Interviewer: We start with a helical minibinder against the tyrosine-protein kinase PtkA from Coriobacteriia, possibly just one domain of it.

Target sequence: MARAKAVLFDNDGTLVDTAELLLKTFRYATRAVLNREFTDEQLMRGVGIPLADQMYDFTDDPVEAEELLRVYRAYNKTIHDEMISVFPGIPELLLALERAGIRLGVVTSKRHDVCQHGLEICGIADRFEFVVGSDDCSEHKPKPGPVLYGCELLGIDPSEAVYVGDSPYDILAGRAAGVRTLGVTWGVFSRRQIAEAAEPTFWAHDAAEAARILGVS

Starting design: RLRAILERLADPGLPNADYWELASEIEELPPEEQVEVLMRSPAAAVYFKAYDPARYRALLRELGDEDPEAAERLKRKVREERERRRREGQ

Co-folded model of the target and the binder:
Amino acid sequence: MARAKAVLFDNDGTLVDTAELLLKTFRYATRAVLNREFTDEQLMRGVGIPLADQMYDFTDDPVEAEELLRVYRAYNKTIHDEMISVFPGIPELLLALERAGIRLGVVTSKRHDVCQHGLEICGIADRFEFVVGSDDCSEHKPKPGPVLYGCELLGIDPSEAVYVGDSPYDILAGRAAGVRTLGVTWGVFSRRQIAEAAEPTFWAHDAAEAARILGVS
Amino acid sequence: RLRAILERLADPGLPNADYWELASEIEELPPEEQVEVLMRSPAAAVYFKAYDPARYRALLRELGDEDPEAAERLKRKVREERERRRREGQ
Repeated sequence: MARAKAVLFDNDGTLVDTAELLLKTFRYATRAVLNREFTDEQLMRGVGIPLADQMYDFTDDPVEAEELLRVYRAYNKTIHDEMISVFPGIPELLLALERAGIRLGVVTSKRHDVCQHGLEICGIADRFEFVVGSDDCSEHKPKPGPVLYGCELLGIDPSEAVYVGDSPYDILAGRAAGVRTLGVTWGVFSRRQIAEAAEPTFWAHDAAEAARILGVS
Repeated sequence: RLRAILERLADPGLPNADYWELASEIEELPPEEQVEVLMRSPAAAVYFKAYDPARYRALLRELGDEDPEAAERLKRKVREERERRRREGQ
């Protein structure tokens, strides 16, 4: 099989290690707005879908959901830059893909500007032709729309792309879009959690393995 | 396609992957039939909520406008089913 012409990446848990940031921010917001304690699992259950939708894991009241979102975003800003980092090997992987002439994009459930900023802080933003954020597409993962839009921006058929992600939502969205999927095990979700929803085309346990699978090492 | 969906949901051994497929099929039904499926199958409702949270909330709001007690029952069933599946690793 010919090498993929493009690789699309999720952000959180795939490119950028945000787990501690997200957990701390969810815990702060739920305590501040709802005066409630949630387990780590409860706080992180919806990671991978748009943040506004995740707020409804904690309340049915749209007024409370909006306040949670506002407080979350305000607090997140104060700790974001100090708490994120790129996963080991990711800069090397992206460089190898670029040198091989493989086009790169990000498809994330995070807002465009927040994702872009995080990529800039991590020093990898210039590797990507675009970010498709939650505010760039009316459809959201696990639906295929965001991945299909990424392919449209590249002007390629989905069969020519690989979507790389660490969540069930990524693999479901990629499969529904008709792209090959690379499930990574270094992020928020375990291999088992991903596989229970949908088996990806490939697995990688670190960036070096991902490079080998994608044919650039 | 309501009947076919309900028949598949009657299978106690239905794999998690099938619930994701059914979520998209359920969304293609008329809204009243979507509600009927979600009320009959808490498992389908758990996956449908994860599949399209905004659509789930819209259905729940409309149900609540007409029958607040039914809306509360649906919310409770979904919460309980999600907890059951977490405990059992499903």

How does the binder sit?

Designer: Every structure and outcome here is computed, and none is measured. In helix 2, the binder's Trp20 rests against the target's Pro142, Leu172 and Ala197. The binder's Glu27 and Asp52 form salt bridges with target Lys143, and its Tyr51 lies against that same lysine. From helix 5, Arg57 pairs with target Asp53 and leans on Tyr56. In helix 6, Lys75 pairs with target Asp60, while Arg82 and Arg86 sit near the target's similarly charged Arg45.

Interviewer: The first trial is N16D, in helix 2. Would it tighten or loosen the grip on the target?

Designer: Tighten it, the prediction says. The binder's Asn16 only grazes target Glu196, whereas aspartate settles against it. That brings two negative charges together, which is normally unfavorable, so the contacts don't readily explain the gain. N16D enters the working design.

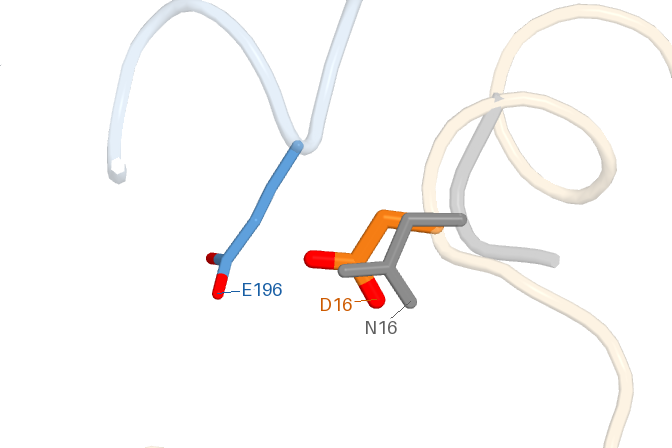
N16D beside target Glu196, with the old side chain gray, the new one orange and target residues blue. The close-ups each come from a single predicted structure, whose polar contacts are dashed; some don't hold up in repeat predictions, and the text doesn't count them.

Interviewer: With D16M at the same position, does the variant lose or gain affinity relative to the working design?

Designer: It loses predicted affinity. Methionine removes the like-charge pairing and lies against both Glu196 and Ala197 on the target. That sounds helpful, so again the contacts leave the result unexplained. Asp16 stays.

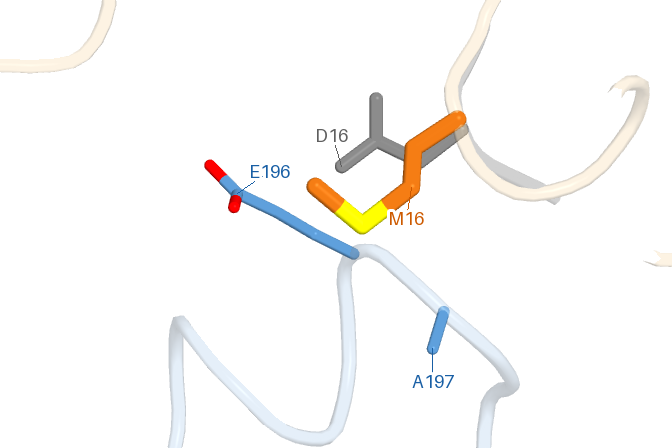
D16M with target Glu196 and Ala197.

Interviewer: Is W20Y, also in helix 2, an upgrade for binding?

Designer: No, it's a predicted downgrade. Tryptophan covers target Leu172 and Ala197, but tyrosine reaches only Leu172. The binder's Ala17 also loses its backbone hydrogen bond to the backbone of target Glu196. The larger double ring probably fills this nonpolar patch better and helps seat the helix, so Trp20 remains.

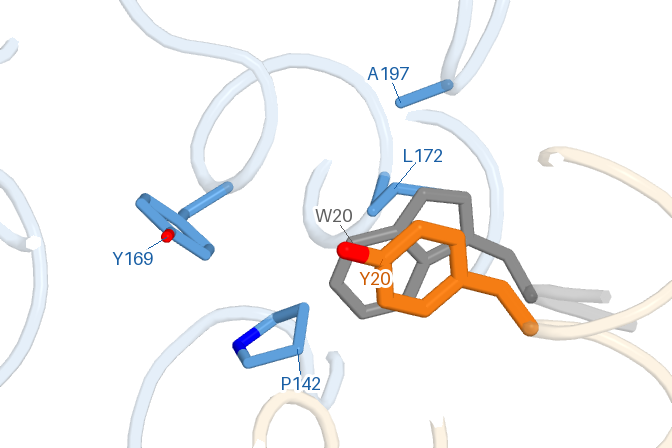
W20Y with target Pro142, Tyr169, Leu172 and Ala197.

Interviewer: Does Y51S, in helix 4, make the binder bind the target better?

Designer: No, it is expected to bind far worse. In the working design, Tyr51 lies against target Pro142 and Lys143. With serine, the model cannot place the binder with confidence. A broad ring suits proline and the carbon stretch of a lysine, and serine is presumably too small to replace it. The tyrosine stays.

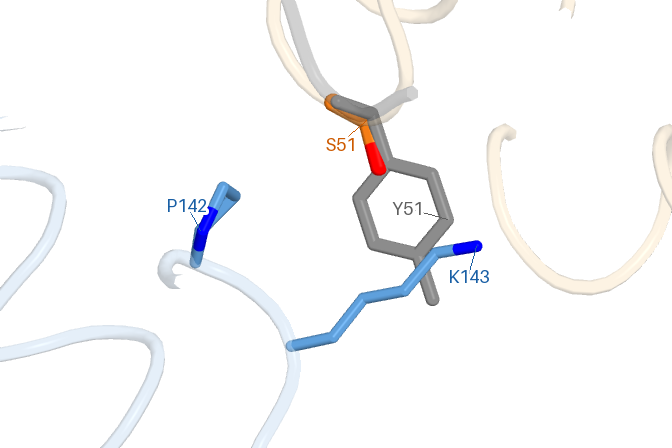
Y51S with target Pro142 and Lys143.

Interviewer: Do E27D in helix 2 and A50G in helix 4, together, make this a better binder?

Designer: Yes, in the prediction they do. The shorter Asp27 keeps the salt bridge to target Lys143. Ala50 only brushes target Pro142, and glycine brushes both Pro142 and Tyr169. Farther away, the binder's Arg82 comes to rest against target Arg45. The fit may shift a little, but neither change can take the credit alone. Both join the working design.

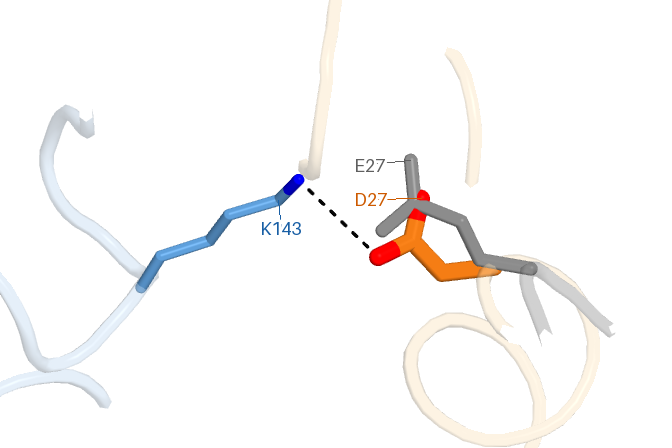
E27D with target Lys143.

Interviewer: Would R86W, in helix 6, tighten or loosen the grip?

Designer: Loosen it, by the model. Arg86 now lies against target Glu41 and forms a salt bridge with it, though it is also near Arg45. Tryptophan touches both target residues but can pair with neither charge. Its added bulk apparently doesn't repay the lost bridge, and the change is dropped.

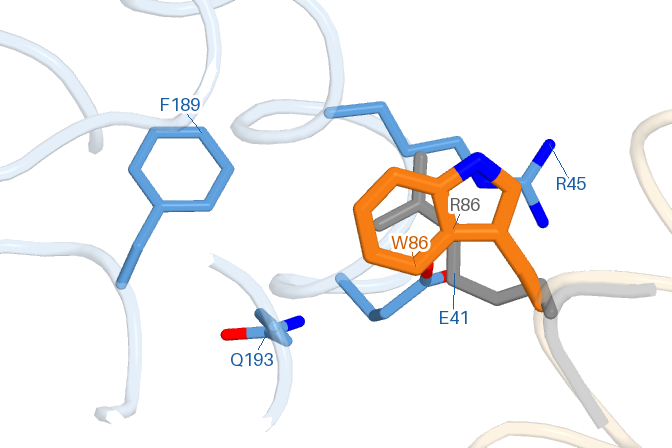
R86W with target Glu41, Arg45, Phe189 and Gln193.

Interviewer: Back in helix 4, does Y51E lose or gain affinity?

Designer: It loses a great deal of predicted affinity. Glutamate could in principle pair with target Lys143, yet the binder has no reliable placement once the ring against Pro142 and Lys143 is gone. I infer that a complementary charge cannot stand in for that flat surface. Tyr51 remains.

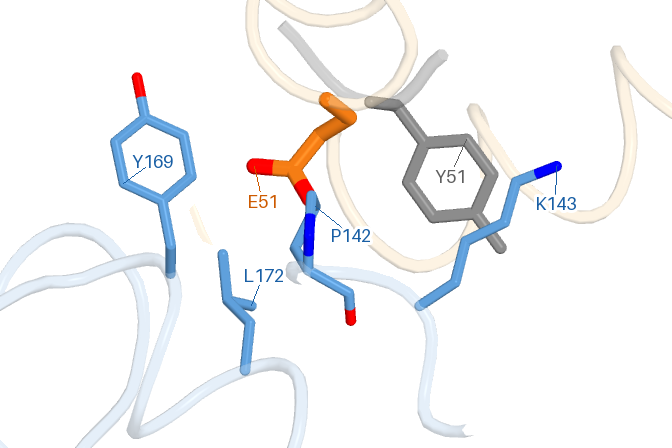
Y51E laid onto the earlier design's pose, with target Pro142, Lys143, Tyr169 and Leu172.

Interviewer: Is R57I, in helix 5, an upgrade over the working design?

Designer: No, it's a large predicted downgrade. The binder's Arg57 does two jobs, bridging to target Asp53 and leaning on Tyr56. Isoleucine keeps the Tyr56 contact but has no charge to offer Asp53. That points to the salt bridge as important, and the arginine stays.

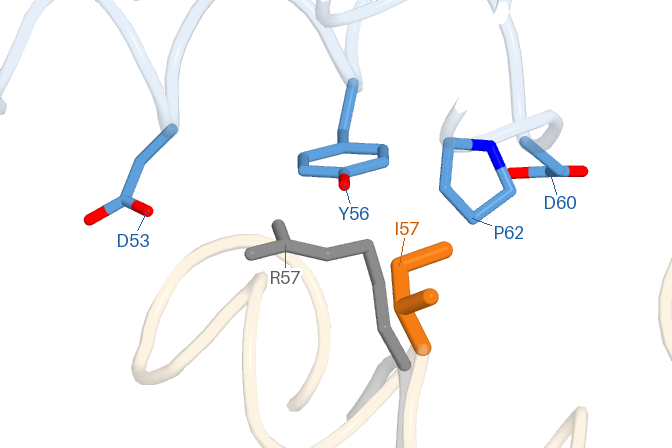
R57I with target Asp53, Tyr56, Asp60 and Pro62.

Interviewer: Does R79A, in helix 6, improve binding?

Designer: No, modelled binding stays about the same. Arg79 only skims target Asp60, and alanine makes no lasting contact with the target. The binder's Lys75 also comes away from Asp60. Those contacts seem to contribute little in this design, but with nothing gained, Arg79 is kept.

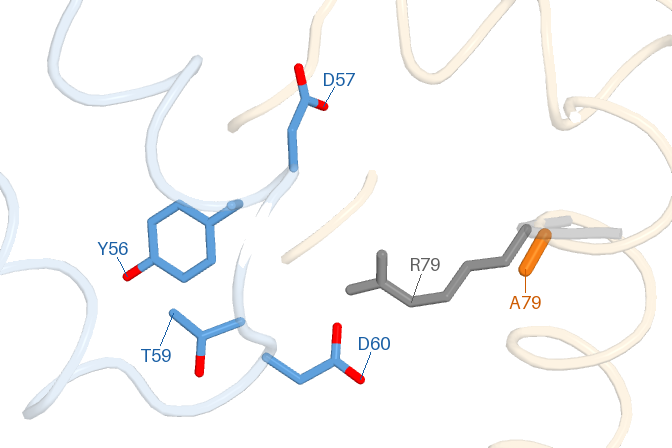
R79A with target Tyr56, Asp57, Thr59 and Asp60.

Interviewer: Does Y51Q make this a better binder?

Designer: No, a far worse one in the prediction. Glutamine is longer than serine and, unlike glutamate, neutral, but it too leaves the model unsure where the binder sits. All three polar replacements give up the ring against target Pro142 and Lys143, which suggests that this packing anchors the complex. Tyr51 stays.

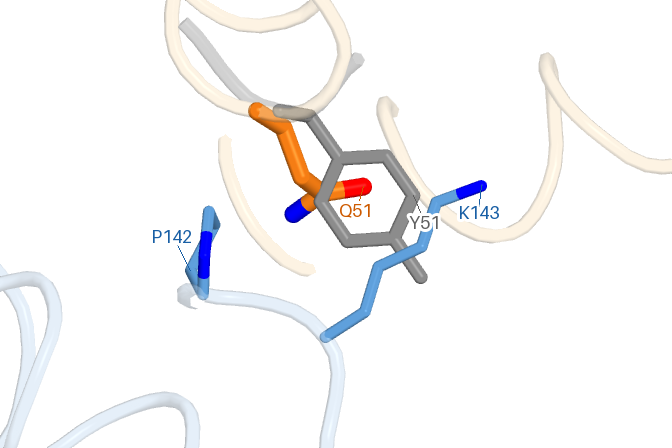
Y51Q laid onto the earlier design's pose, with target Pro142 and Lys143.

Interviewer: Would A17L, in helix 2, tighten or loosen the grip?

Designer: Loosen it greatly, according to the model. Leucine finds new contacts with target Arg175 and Ala198, but the backbone hydrogen bond between binder position 17 and target Glu196 disappears. Such a bond needs the two main chains close and aligned, and accommodating the branched leucine may disturb that arrangement. Ala17 is retained.

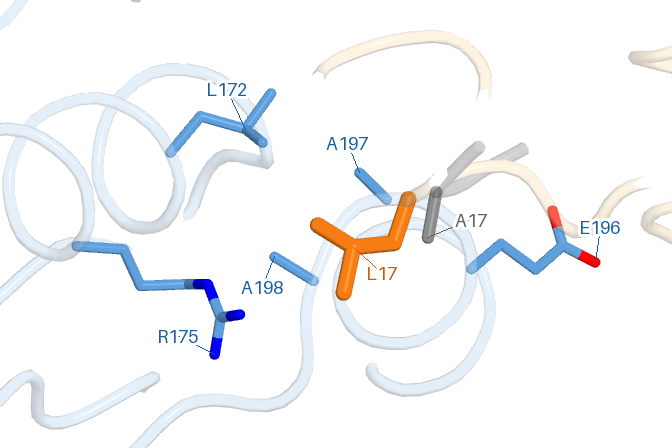
A17L with target Leu172, Arg175, Glu196, Ala197 and Ala198.

Interviewer: In helix 5 again, does R57S lose or gain affinity?

Designer: It loses predicted affinity by a wide margin. Serine gives up the salt bridge to target Asp53 and hardly reaches Tyr56, and the binder's Arg82 also stops resting on target Arg45. Isoleucine and serine both lack the charge for Asp53, so that is the likeliest shared cause. Arg57 remains.

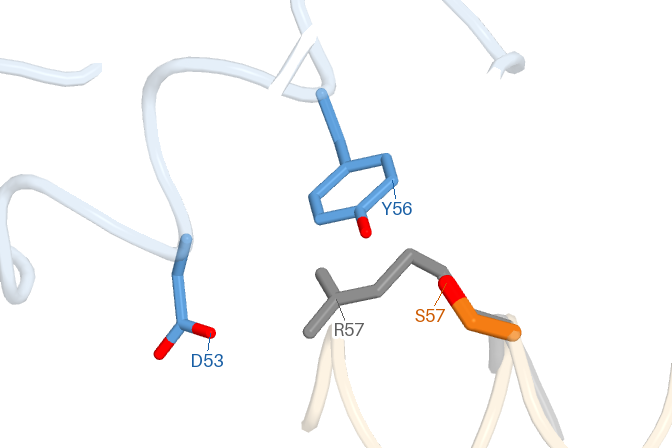
R57S with target Asp53 and Tyr56.

Interviewer: Is A17Q combined with G50A an upgrade?

Designer: No, it's predicted to be a sideways move. Gln17 keeps the backbone hydrogen bond to target Glu196, while Ala50 still brushes target Pro142 but no longer Tyr169. So a larger side chain at binder position 17 need not break that bond. The two changes could be offsetting each other, though, and neither is carried forward.

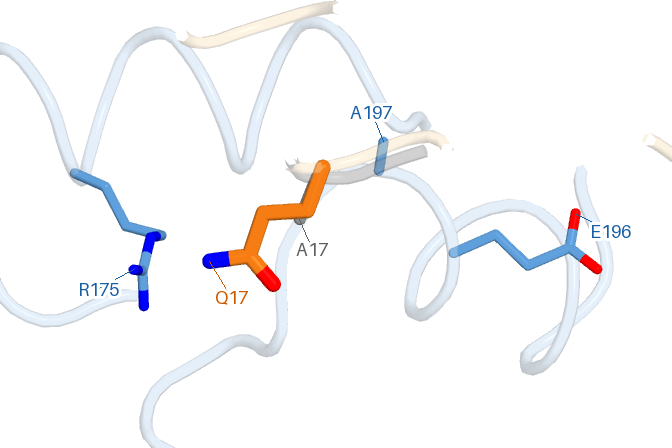
A17Q with target Arg175, Glu196 and Ala197.

Interviewer: Does R86K make the binder bind better?

Designer: No, computed binding is about the same. Like arginine, lysine lies against target Glu41 and forms a salt bridge with it. It also avoids the close approach to target Arg45, but that brings no clear benefit. The two positive side chains look interchangeable here, and the working design is unchanged.

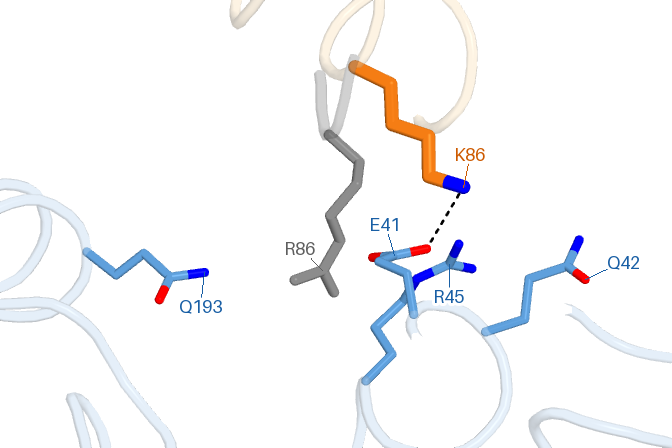
R86K with target Glu41, Gln42, Arg45 and Gln193.

Interviewer: Does D52N, in the loop after helix 4, make this a better binder?

Designer: No, the model makes it a much worse one. The binder's Asp52 sits against target Lys143 and pairs with its charge. Asparagine has nearly the same shape but is neutral, and it makes only glancing contact. The binder's Arg82 also loses its hold on target Arg45. With shape so well preserved, the missing charge is the probable cause. Asp52 stays.

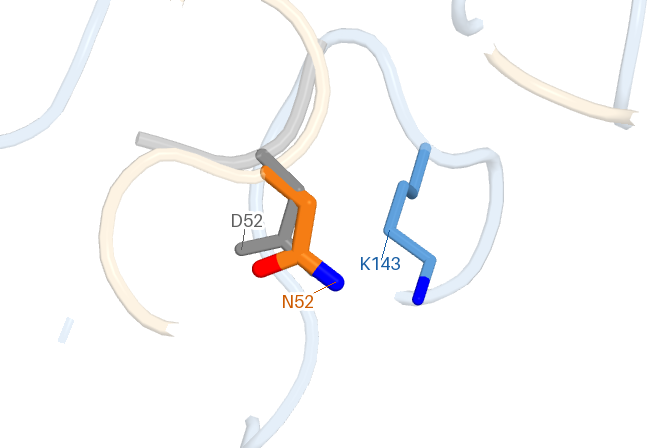
D52N with target Lys143.

Interviewer: Would E83R, in helix 6, tighten or loosen the grip?

Designer: Neither, likely, going by the prediction. Glu83 has a salt bridge with target Arg45, whereas arginine finds no steady partner, and the binder's Arg86 stops resting on target Glu41. The contacts don't show why those losses cost so little, though exposed salt bridges are often weak. Glu83 is kept.

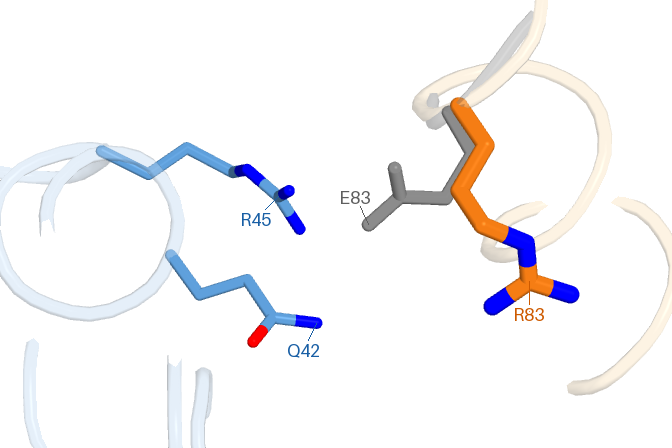
E83R with target Gln42 and Arg45.

Interviewer: Does K75R, in the same helix, lose or gain affinity?

Designer: Neither gain nor loss is predicted. Lysine and arginine both lie against target Asp60, and both are long and positively charged. The contact is essentially the same, as is the outcome, so Lys75 remains.

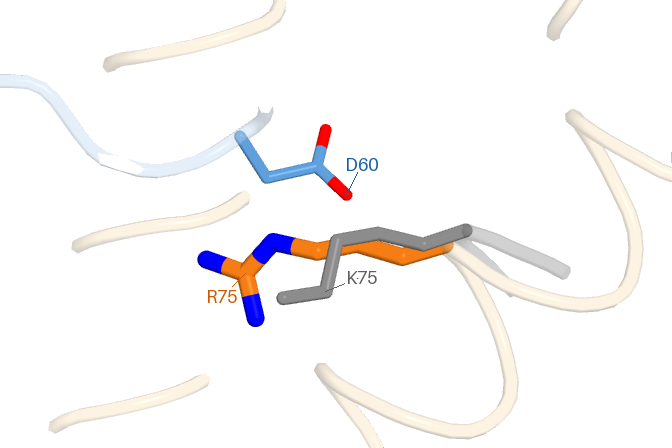
K75R with target Asp60.

Interviewer: Is R86D an upgrade over the working design?

Designer: Yes, it's a predicted upgrade. Arginine pairs with target Glu41 while sitting near the like charge of Arg45. Aspartate switches partners and forms a salt bridge with Arg45 itself, although the binder's Arg82 loses a bridge to target Asp57. Tryptophan and lysine also remove the like-charge pairing without helping, so the new attraction to Arg45 probably makes the difference. R86D is carried forward.

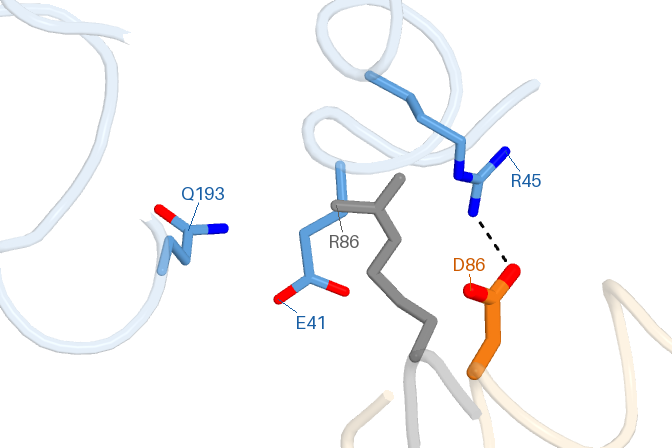
R86D with target Glu41, Arg45 and Gln193.

Interviewer: Which design comes out best overall?

Designer: The one carrying N16D, E27D, A50G and R86D. It is predicted to bind far better than the starting design, and its interface is modelled with confidence.

Final design: RLRAILERLADPGLPDADYWELASEIDELPPEEQVEVLMRSPAAAVYFKGYDPARYRALLRELGDEDPEAAERLKRKVREERERRDREGQ

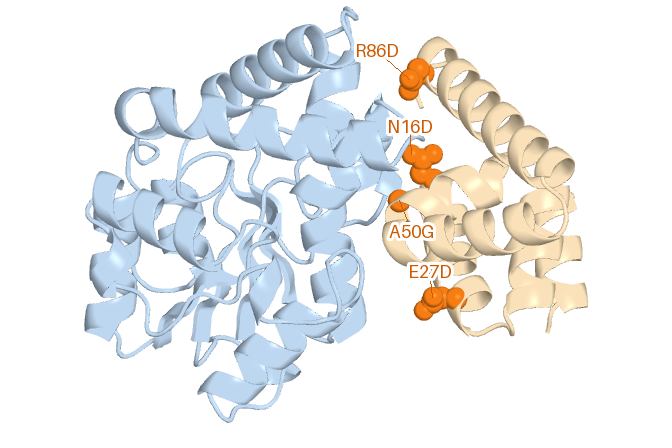
The whole final complex, with the target pale blue, the binder pale orange and side chains that differ from the start as orange spheres.

Interviewer: So what does this target want from a binder?

Designer: The predictions favor an aromatic ring and a negative charge at the target's Pro142 and Lys143 loop, supplied by the binder's Tyr51 and Asp52, with Asp27 as a second partner for the lysine. They favor a long, positive side chain at binder position 57 to pair with target Asp53 and lie on Tyr56. In helix 2, they prefer tryptophan at position 20, against target Tyr169, Leu172 and Ala197, and a residue at 17 that preserves the backbone bond to Glu196. Aspartate does best of those tried at binder position 86, facing target Arg45, and at 16, where the reason is unclear. Binder positions 75, 79 and 83 tolerate the changes tried.

The predictions argue most strongly against replacing the binder's Tyr51 with a polar side chain that has no ring, removing the charge from its Asp52 or Arg57, or putting leucine at 17. They also disfavor tyrosine at 20, methionine at 16 and tryptophan at 86.